Fitting a nanobody to the strands of a Methanobacterium SMI1/KNR4 protein

On a surface made of beta strands, greasy, polar and charged side chains can lie close together. Here methionine, leucine and tyrosine mingle with glutamates, lysines and a histidine. A binder must cover the nonpolar parts without depriving the polar groups of partners. The target is an SMI1/KNR4 family protein from Methanobacterium, possibly a single domain of it, and the binder is a 121-residue nanobody.

Target sequence: MKESYPDQFMVSYENKKKSYLFNLKWEDTHLVLKELSDDQPDMQENITPTASEWLDFWHRMDEIGIWDWYGEYIMTCSDACMEGDEWEIHILYGDVRIESYGANSYPSTFREFVKSLEELTGVVIEFIQED

Starting nanobody: QVQLVESGGGLVQAGDSLRLSCAASGLTVSTYVMGWFRQAPGREREFVASISWAGRLEYGTDSVKGRFAISRDNAKNTMYLQMNSLKPEDTAVYYCAADDNWGFDRDYDYWGQGTQVTVSS

This is the structural model for those sequences.
């Protein structure tokens, strides 16, 4: 029987220019959120989304096509691009999975993914930048 | 209880290949950042290679790039280090290690006991 909870769930995002790091990991019965920033205290929080919130999240993942994302999104360029952002995703939910990572490059639905994480956790993620 | 057990070390000639294995129990290798380190006598332990839970690979020095390859087999819960074109300077005790993938101070939390690799000229 397929449950509403993931089997494995890890998301990491780092913005090196802002010295910001966000990690989200499923540990048996809850998500553990951990954030680091130079200009704010480190934060760690346990988050327990409801089964309904998880099912909404999985519906969104299907809509954004996360299971078909490439394994790697890298924009390699001169030294000027070295201090951008990096992200890594590892999700196993029943019979679907994704392992994907990137640097300064993103799937077209990445913003929708970040919004879905914010809805799932109730936490604002300092991803990107408008422009 | 987490346990990492290395195997596959030994005495070889320069130019030979070896494959090291790190069998894990008490953790799932695909959900940790897994790494290989090495330490020669009288020297500090150095980073050799890592594989993240998203499959991202990193290698320590230019002399290791192109000669060594890290990989994992999730079904066997085992990480590997394929070492080709071995040189006497690769002689060291090789350790596998696991980081809980928090990333904040990127310290490896679990360590194996090590396996000796000796490369004679």
């Amino acid at each position: 029987m397929k449950e509403s909870y993931p089997d494995q769930f890890m998301v990491s995002y780092e913005n090196k220019k802002k010295s910001y790091l966000f990690n989200l990991k499923w540990e048996d019965t809850h998500l553990v959120l951990k954030e680091l920033s130079d200009d704010q205290p480190d934060m760690q929080e346990n988050i327990t989304p409801t089964a309904s919130e998880w099912l909404d999240f999985w519906h969104r993942m299907d809509e954004i096509g996360i299971w078909d994302w490439y394994g790697e999104y890298i924009m390699t360029c001169s030294d000027a691009c070295m201090e951008g952002d990096e992200w890594e995703i590892h999700i196993l939910y029943g019979d679907v999975r994704i392992e994907s990572y990137g640097a300064n490059s993103y799937p077209s639905t990445f913003r929708e993914f970040v919004k879905s994480l914010e809805e799932l956790t109730g936490v604002v993620i300092e991803f990107i930048q408008e422009d | 209880q987490v346990q990492l057990v290395e195997s596959g070390g030994g005495l070889v000639q320069a130019g030979d290949s070896l494959r090291l294995s790190c069998a894990a129990s008490g953790l799932t290798v695909s959900t940790y950042v897994m790494g290989w380190f090495r330490q020669a006598p009288g020297r500090e332990r150095e980073f050799v290679a890592s594989i993240s839970w998203a499959g991202r690979l990193e290698y320590g020095t230019d002399s290791v790039k192109g000669r060594f390859a890290i990989s994992r087999d999730n079904a066997k819960n085992t990480m590997y280090l394929q070492m080709n074109s071995l040189k006497p300077e690769d002689t060291a005790v090789y350790y596998c290690a696991a980081d809980d993938n928090w990333g904040f101070d990127r310290d490896y939390d679990y360590w194996g006991q090590g396996t000796q690799v000796t490369v004679s000229s």

Residues are numbered sequentially along each chain, without an antibody numbering scheme. All structures and outcomes here are computed estimates, and only experiments could confirm them. Each mutant is made from the current lead, initially the starting nanobody, and ranked against it. Mutations always belong to the binder.

Problem. R56L replaces a charged CDR2 arginine with leucine. How does the mutant fare?

Solution. It ranks lower. R56 forms a salt bridge with target E86 and lies against target Y101, whereas the mutant cannot be placed on the target with confidence. Leucine cannot pair with a carboxylate, which may explain the loss.

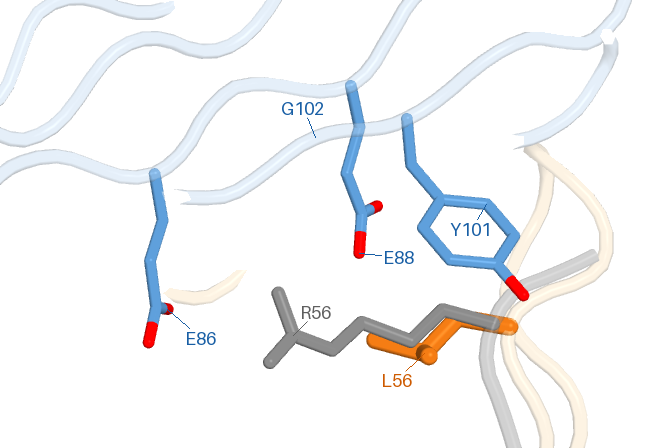
R56L near target E86, E88 and Y101, with the old side chain gray, the new one orange and target residues blue. These views use one predicted model apiece and draw its polar contacts as dashes; only those that persist from model to model count as bonds in the text.

Problem. What happens when V29S puts a small polar residue into CDR1?

Solution. The ranking falls steeply, and no reliable binding geometry emerges. V29 has no consistent contact with the target, so contacts do not explain this. The valine may support the loop's shape from within.

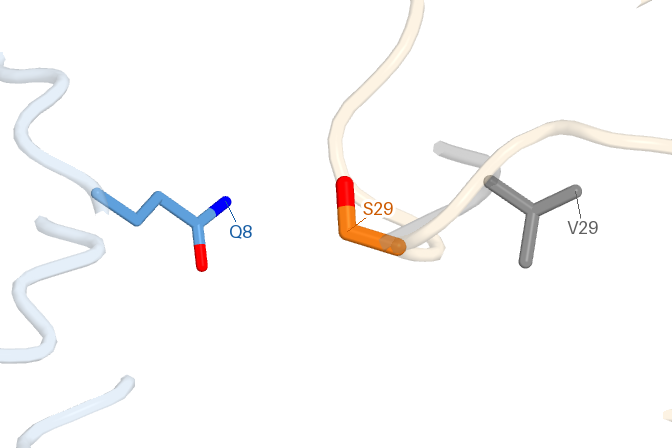
V29S with target Q8.

Problem. W53Y exchanges one CDR2 aromatic for a smaller one bearing a hydroxyl. Where does it rank?

Solution. It ranks higher and becomes the current lead. W53 rests against target M10, V11, S12, E88, I89 and H90. Y53 gives up V11 and I89, keeps the backbone hydrogen bond to H90 and now hydrogen-bonds to S12. The smaller ring, the new bond or both could be responsible.

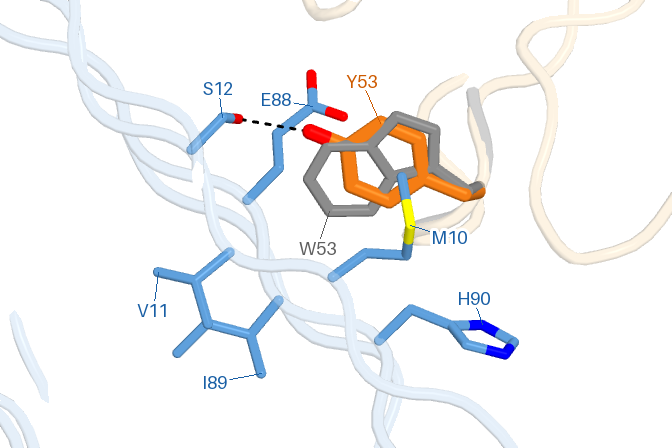
W53Y among target M10, V11, S12, E88, I89 and H90.

Problem. What comes of combining S30N in CDR1, Y53F in CDR2 and the charge reversal D105K in CDR3?

Solution. This mutant ranks higher, and all three mutations are carried forward. N30 keeps serine's backbone hydrogen bond to target H90 and also leans against that residue. F53 trades the hydrogen bond to target S12 for simple contact and regains I89, so the hydroxyl appears dispensable. Neither residue at 105 touches the target steadily. No single mutation can be credited.

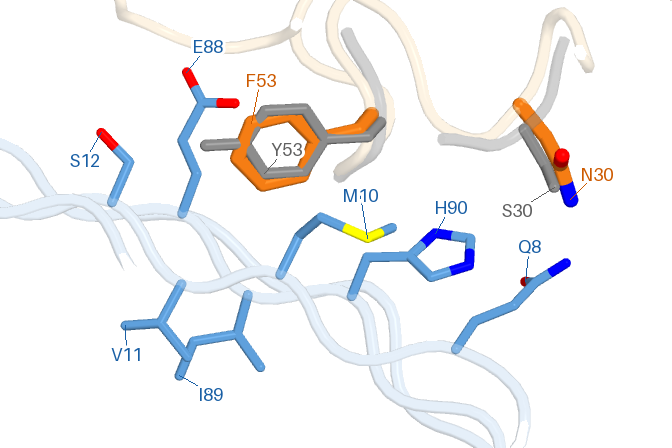
Y53F and S30N with target Q8, M10, S12, E88, I89 and H90.

Problem. How does F53K, a flexible cation in place of the CDR2 ring, compare with the current lead?

Solution. It ranks far lower and has no dependable docked position. F53 covers target M10, S12, E88, I89 and H90. Although E88 offers an opposite charge, lysine probably cannot replace the ring's broad nonpolar face.

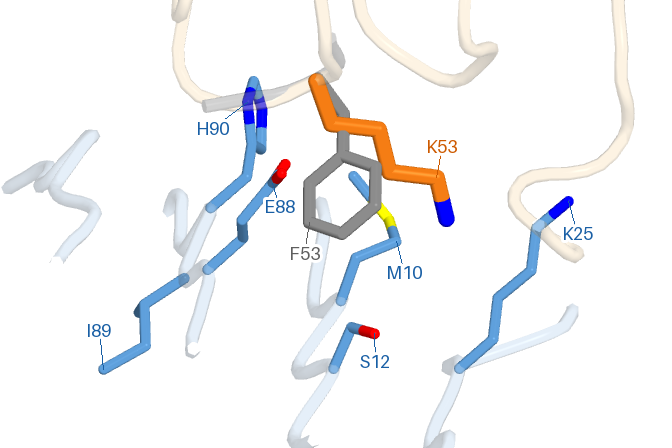
F53K, laid onto the earlier design's pose, near target M10, S12, E88 and H90.

Problem. What does R56L do in CDR2 of the current lead, which now carries N30, F53 and K105?

Solution. Once again the mutant ranks lower. This time the model shows L56 still touching target Y101, while the salt bridge to E86 is gone. Nonpolar contact apparently covers only part of arginine's job.

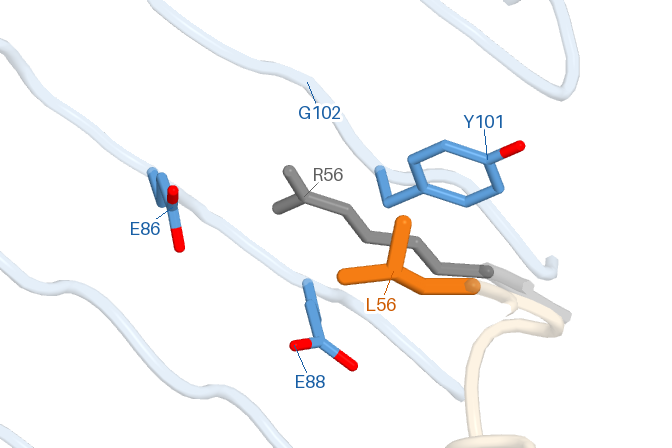
R56L beside target E86, E88 and Y101.

Problem. R56I puts leucine's isomer at the same CDR2 position. What is the result?

Solution. The mutant ranks much lower, with its placement uncertain. Isoleucine also cannot form the bridge to target E86. Its branch next to the backbone may additionally strain the loop or limit its reach toward target Y101.

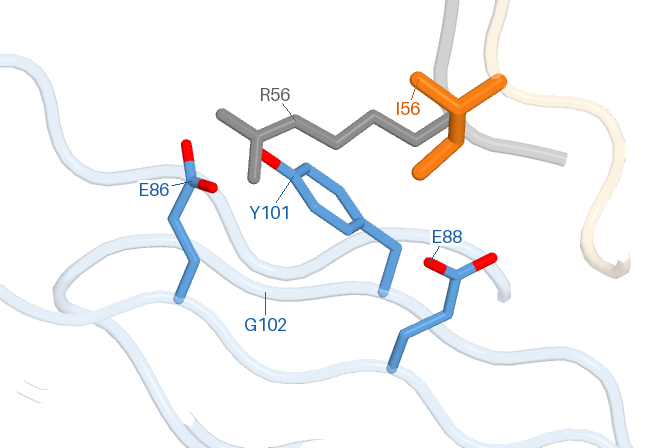
R56I near target E86 and Y101.

Problem. How does the short acidic side chain introduced by T31D fare in CDR1?

Solution. It ranks below the current lead. T31 nestles against target Q8 and M10. D31 hydrogen-bonds to Q8 but loses that packing, suggesting that the bond does not make up for leaving the methionine.

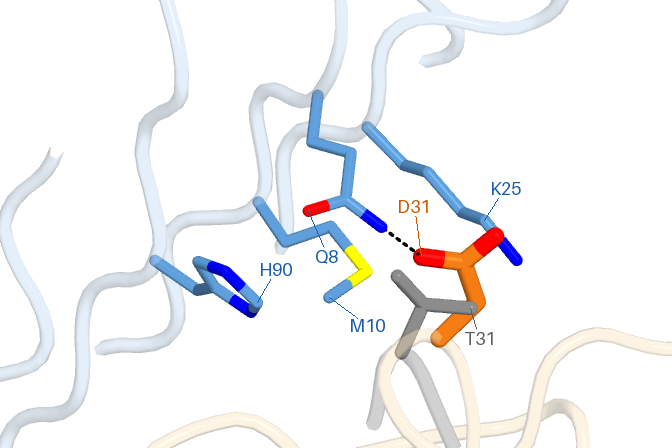
T31D with target Q8, M10 and K25.

Problem. F53W returns the original tryptophan to CDR2. How does it compare now?

Solution. It ranks far lower. W53 keeps most of phenylalanine's contacts, including the backbone bond to target H90, and reaches V11 while losing I89. So small a change hardly explains the size of the drop, though the larger ring may sit less comfortably.

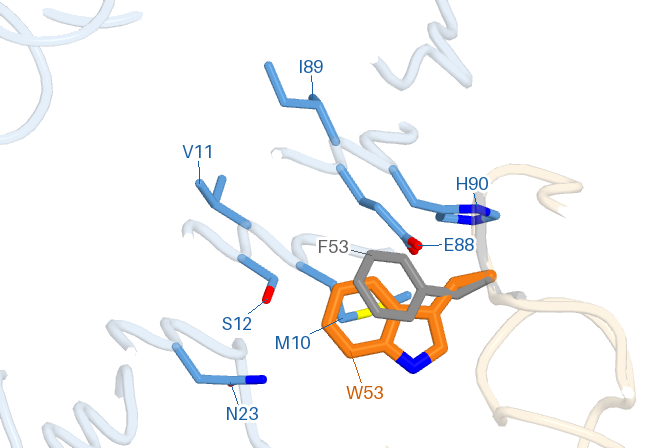
F53W among target M10, V11, S12, E88, I89 and H90.

Problem. Where does R56V, with its short, branched CDR2 side chain, rank?

Solution. It lands far lower, without a trustworthy model of the complex. Valine lacks the charge that arginine offers target E86 and has little length to lay along Y101. It also branches beside the backbone, like isoleucine, and may share its difficulty.

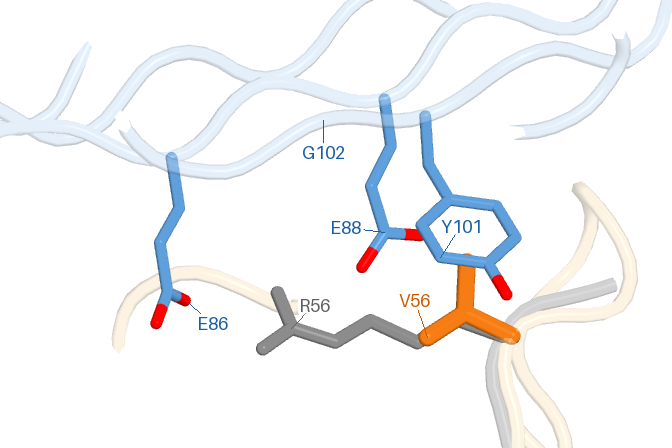
R56V, laid onto the earlier design's pose, near target E86 and Y101.

Problem. What follows from making N30I and Y32L in CDR1 together with A54P in CDR2?

Solution. The mutant ranks far lower, and its position on the target is unresolved. In the current lead, N30 meets target H90, Y32 only grazes K25, and A54 tucks against E88 and Y101. Proline could distort CDR2, or the other mutations could unsettle CDR1, but their effects cannot be separated.

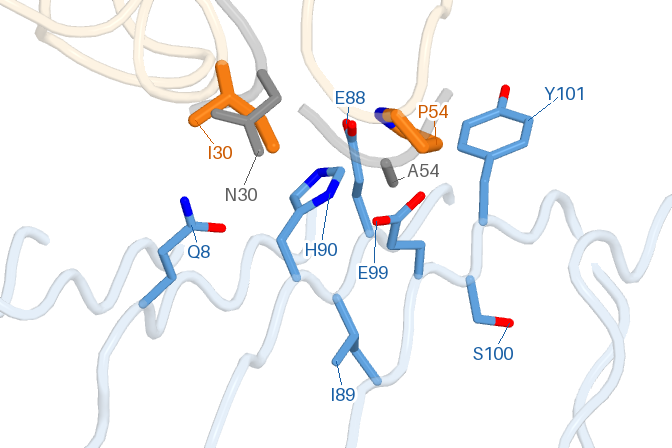
A54P and N30I with target Q8, E88, H90 and Y101.

Problem. One mutant combines N30Q in CDR1, R56F in CDR2 and D100W in CDR3. How does it fare?

Solution. It ranks lower, and the nanobody shifts on the target. Q30 leaves target H90 to hydrogen-bond with Q8. F56 lies against target E72, E88, S100 and Y101, with no bridge to E86. Where D100 merely brushes target K25 and K34, W100 spreads over N23, K25, E27, V32 and K34, hydrogen-bonding to E27 and making a backbone bond with K25.

Elsewhere, binder T31 and A54 gain backbone bonds to target K25 and E88, respectively, but lose contact with Q8 and Y101. Binder F104 reaches target E14, while framework R72 loses its salt bridge to target E99. The lost bridges may outweigh the new contacts, though no individual mutation can be blamed.

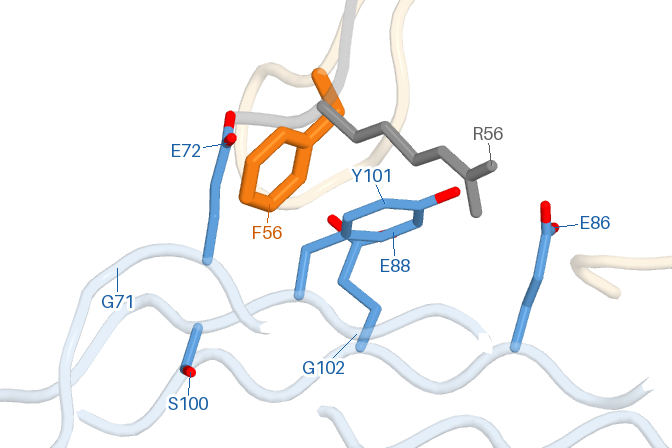
R56F with target E72, E86, E88, S100 and Y101.

Problem. What is the effect of F53N, which puts a small amide in CDR2?

Solution. A large fall in rank follows, and the model finds no convincing placement. Asparagine can hydrogen-bond, but probably offers too little nonpolar surface to cover target M10 and I89 as phenylalanine does.

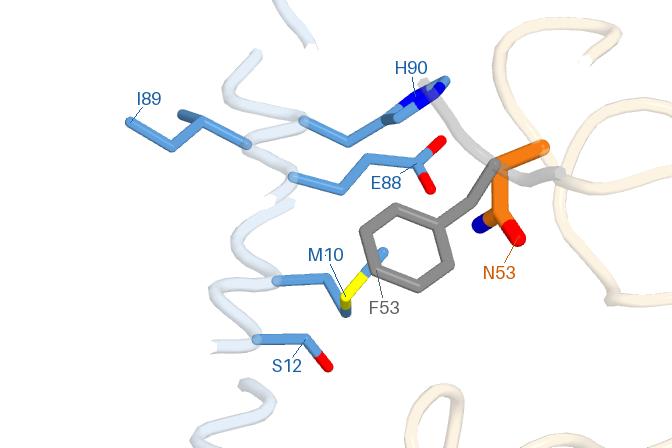
F53N near target M10, S12, E88, I89 and H90.

Problem. F53S leaves just a small hydroxyl-bearing side chain at that position. Where does it stand?

Solution. It stands far below the current lead and also lacks a reliable pose. Tyrosine's hydroxyl reaches target S12 from the end of a ring, whereas serine likely leaves the patch around M10 uncovered.

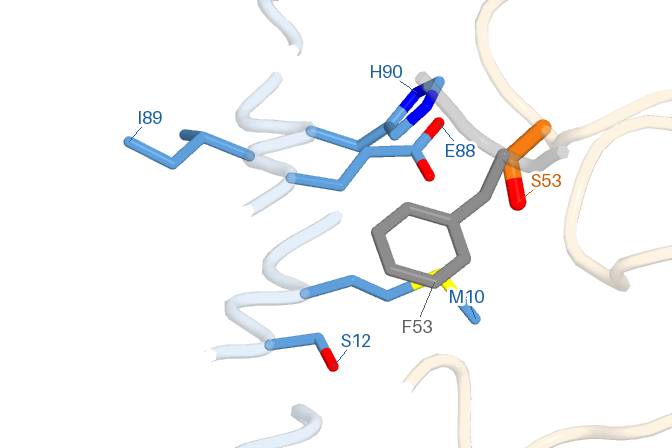
F53S near target M10, S12, E88, I89 and H90.

Problem. How do A54S and R56K in CDR2 fare alongside D100S in CDR3?

Solution. Together they rank far lower, leaving the binding geometry uncertain. Serine adds polarity where A54 meets target E88 and Y101. Lysine keeps the charge facing target E86 but lacks arginine's flat guanidinium group, and D100 has little contact to lose. Any of these could matter, so lysine alone remains untested.

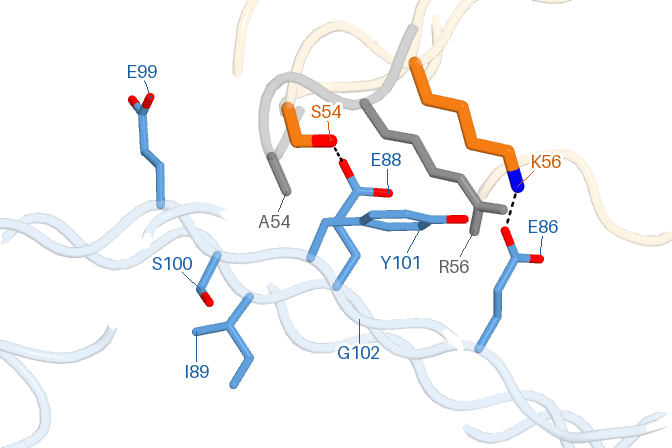
A54S and R56K with target E86, E88 and Y101.

Problem. What happens when F53P introduces a compact, rigid ring into CDR2?

Solution. The mutant ranks lower. P53 retains contact with target M10 and H90, including the backbone bond, but loses S12, E88 and I89. Binder N30 also loses its backbone bond to H90. Proline's nonpolar ring may preserve part of the fit, which would explain a milder drop than with lysine, asparagine or serine.

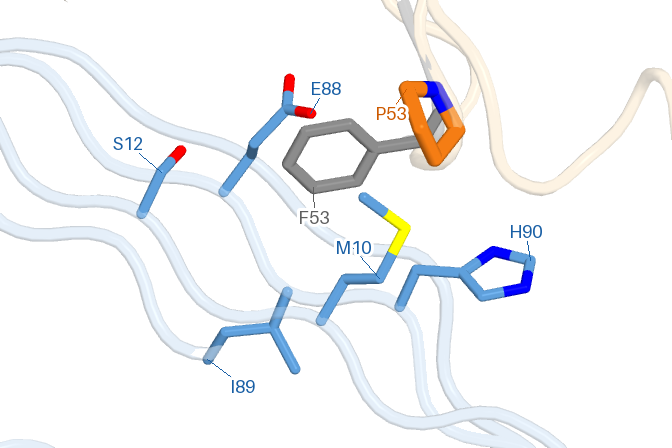
F53P with target M10, S12, E88, I89 and H90.

Problem. How does T31E, which places a glutamate in CDR1, compare with the current lead?

Solution. It ranks higher and takes over as the current lead. E31 hydrogen-bonds to target Q8 while keeping threonine's packing against Q8 and M10. Aspartate carries the same charge yet ranks lower, so glutamate's extra methylene probably lets it bond and pack at once. Binder N30 also gains a hydrogen bond to Q8, and F104 reaches target S19 and Y20. Meanwhile, binder F53 stops packing against target H90, and W102 against N23.

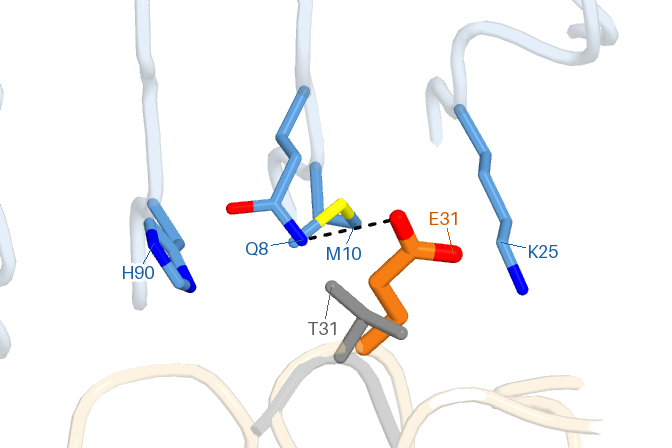
T31E with target Q8, M10 and K25.

This mutant is the best design overall, carrying S30N, T31E, W53F and D105K. It ranks far higher than the start, and its predicted interface is moderately confident.

Final nanobody: QVQLVESGGGLVQAGDSLRLSCAASGLTVNEYVMGWFRQAPGREREFVASISFAGRLEYGTDSVKGRFAISRDNAKNTMYLQMNSLKPEDTAVYYCAADDNWGFKRDYDYWGQGTQVTVSS

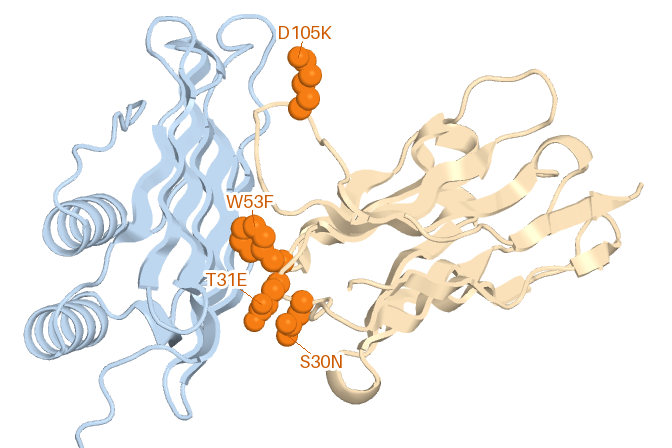
The final complex, with the target pale blue, the binder pale orange and side chains that differ from the start as orange spheres.

The predictions favor a single aromatic ring at binder position 53, covering target M10, S12, E88 and I89 while the backbone bonds to H90. Phenylalanine serves in the best design, and tyrosine also outranks tryptophan. They favor arginine at 56, able both to pair with target E86 and to lie against Y101. At 31 they favor glutamate, long enough to bond to target Q8 while touching M10, with N30 beside it bonding to Q8 and H90.

Other contacts persist without having been tested individually. Binder S52 hydrogen-bonds to target E88, small A54 fits against E88 and Y101, and R72 pairs with E99. In CDR3, N101 makes a backbone bond to target N23, W102 meets K34, and F104 covers S19, Y20, L21, L36 and S37.

The predictions argue against tryptophan, proline, lysine or small polar residues at 53, aliphatic replacements at 56, and aspartate at 31. They also favor keeping V29, where serine is costly even though the valine makes no steady contact with the target.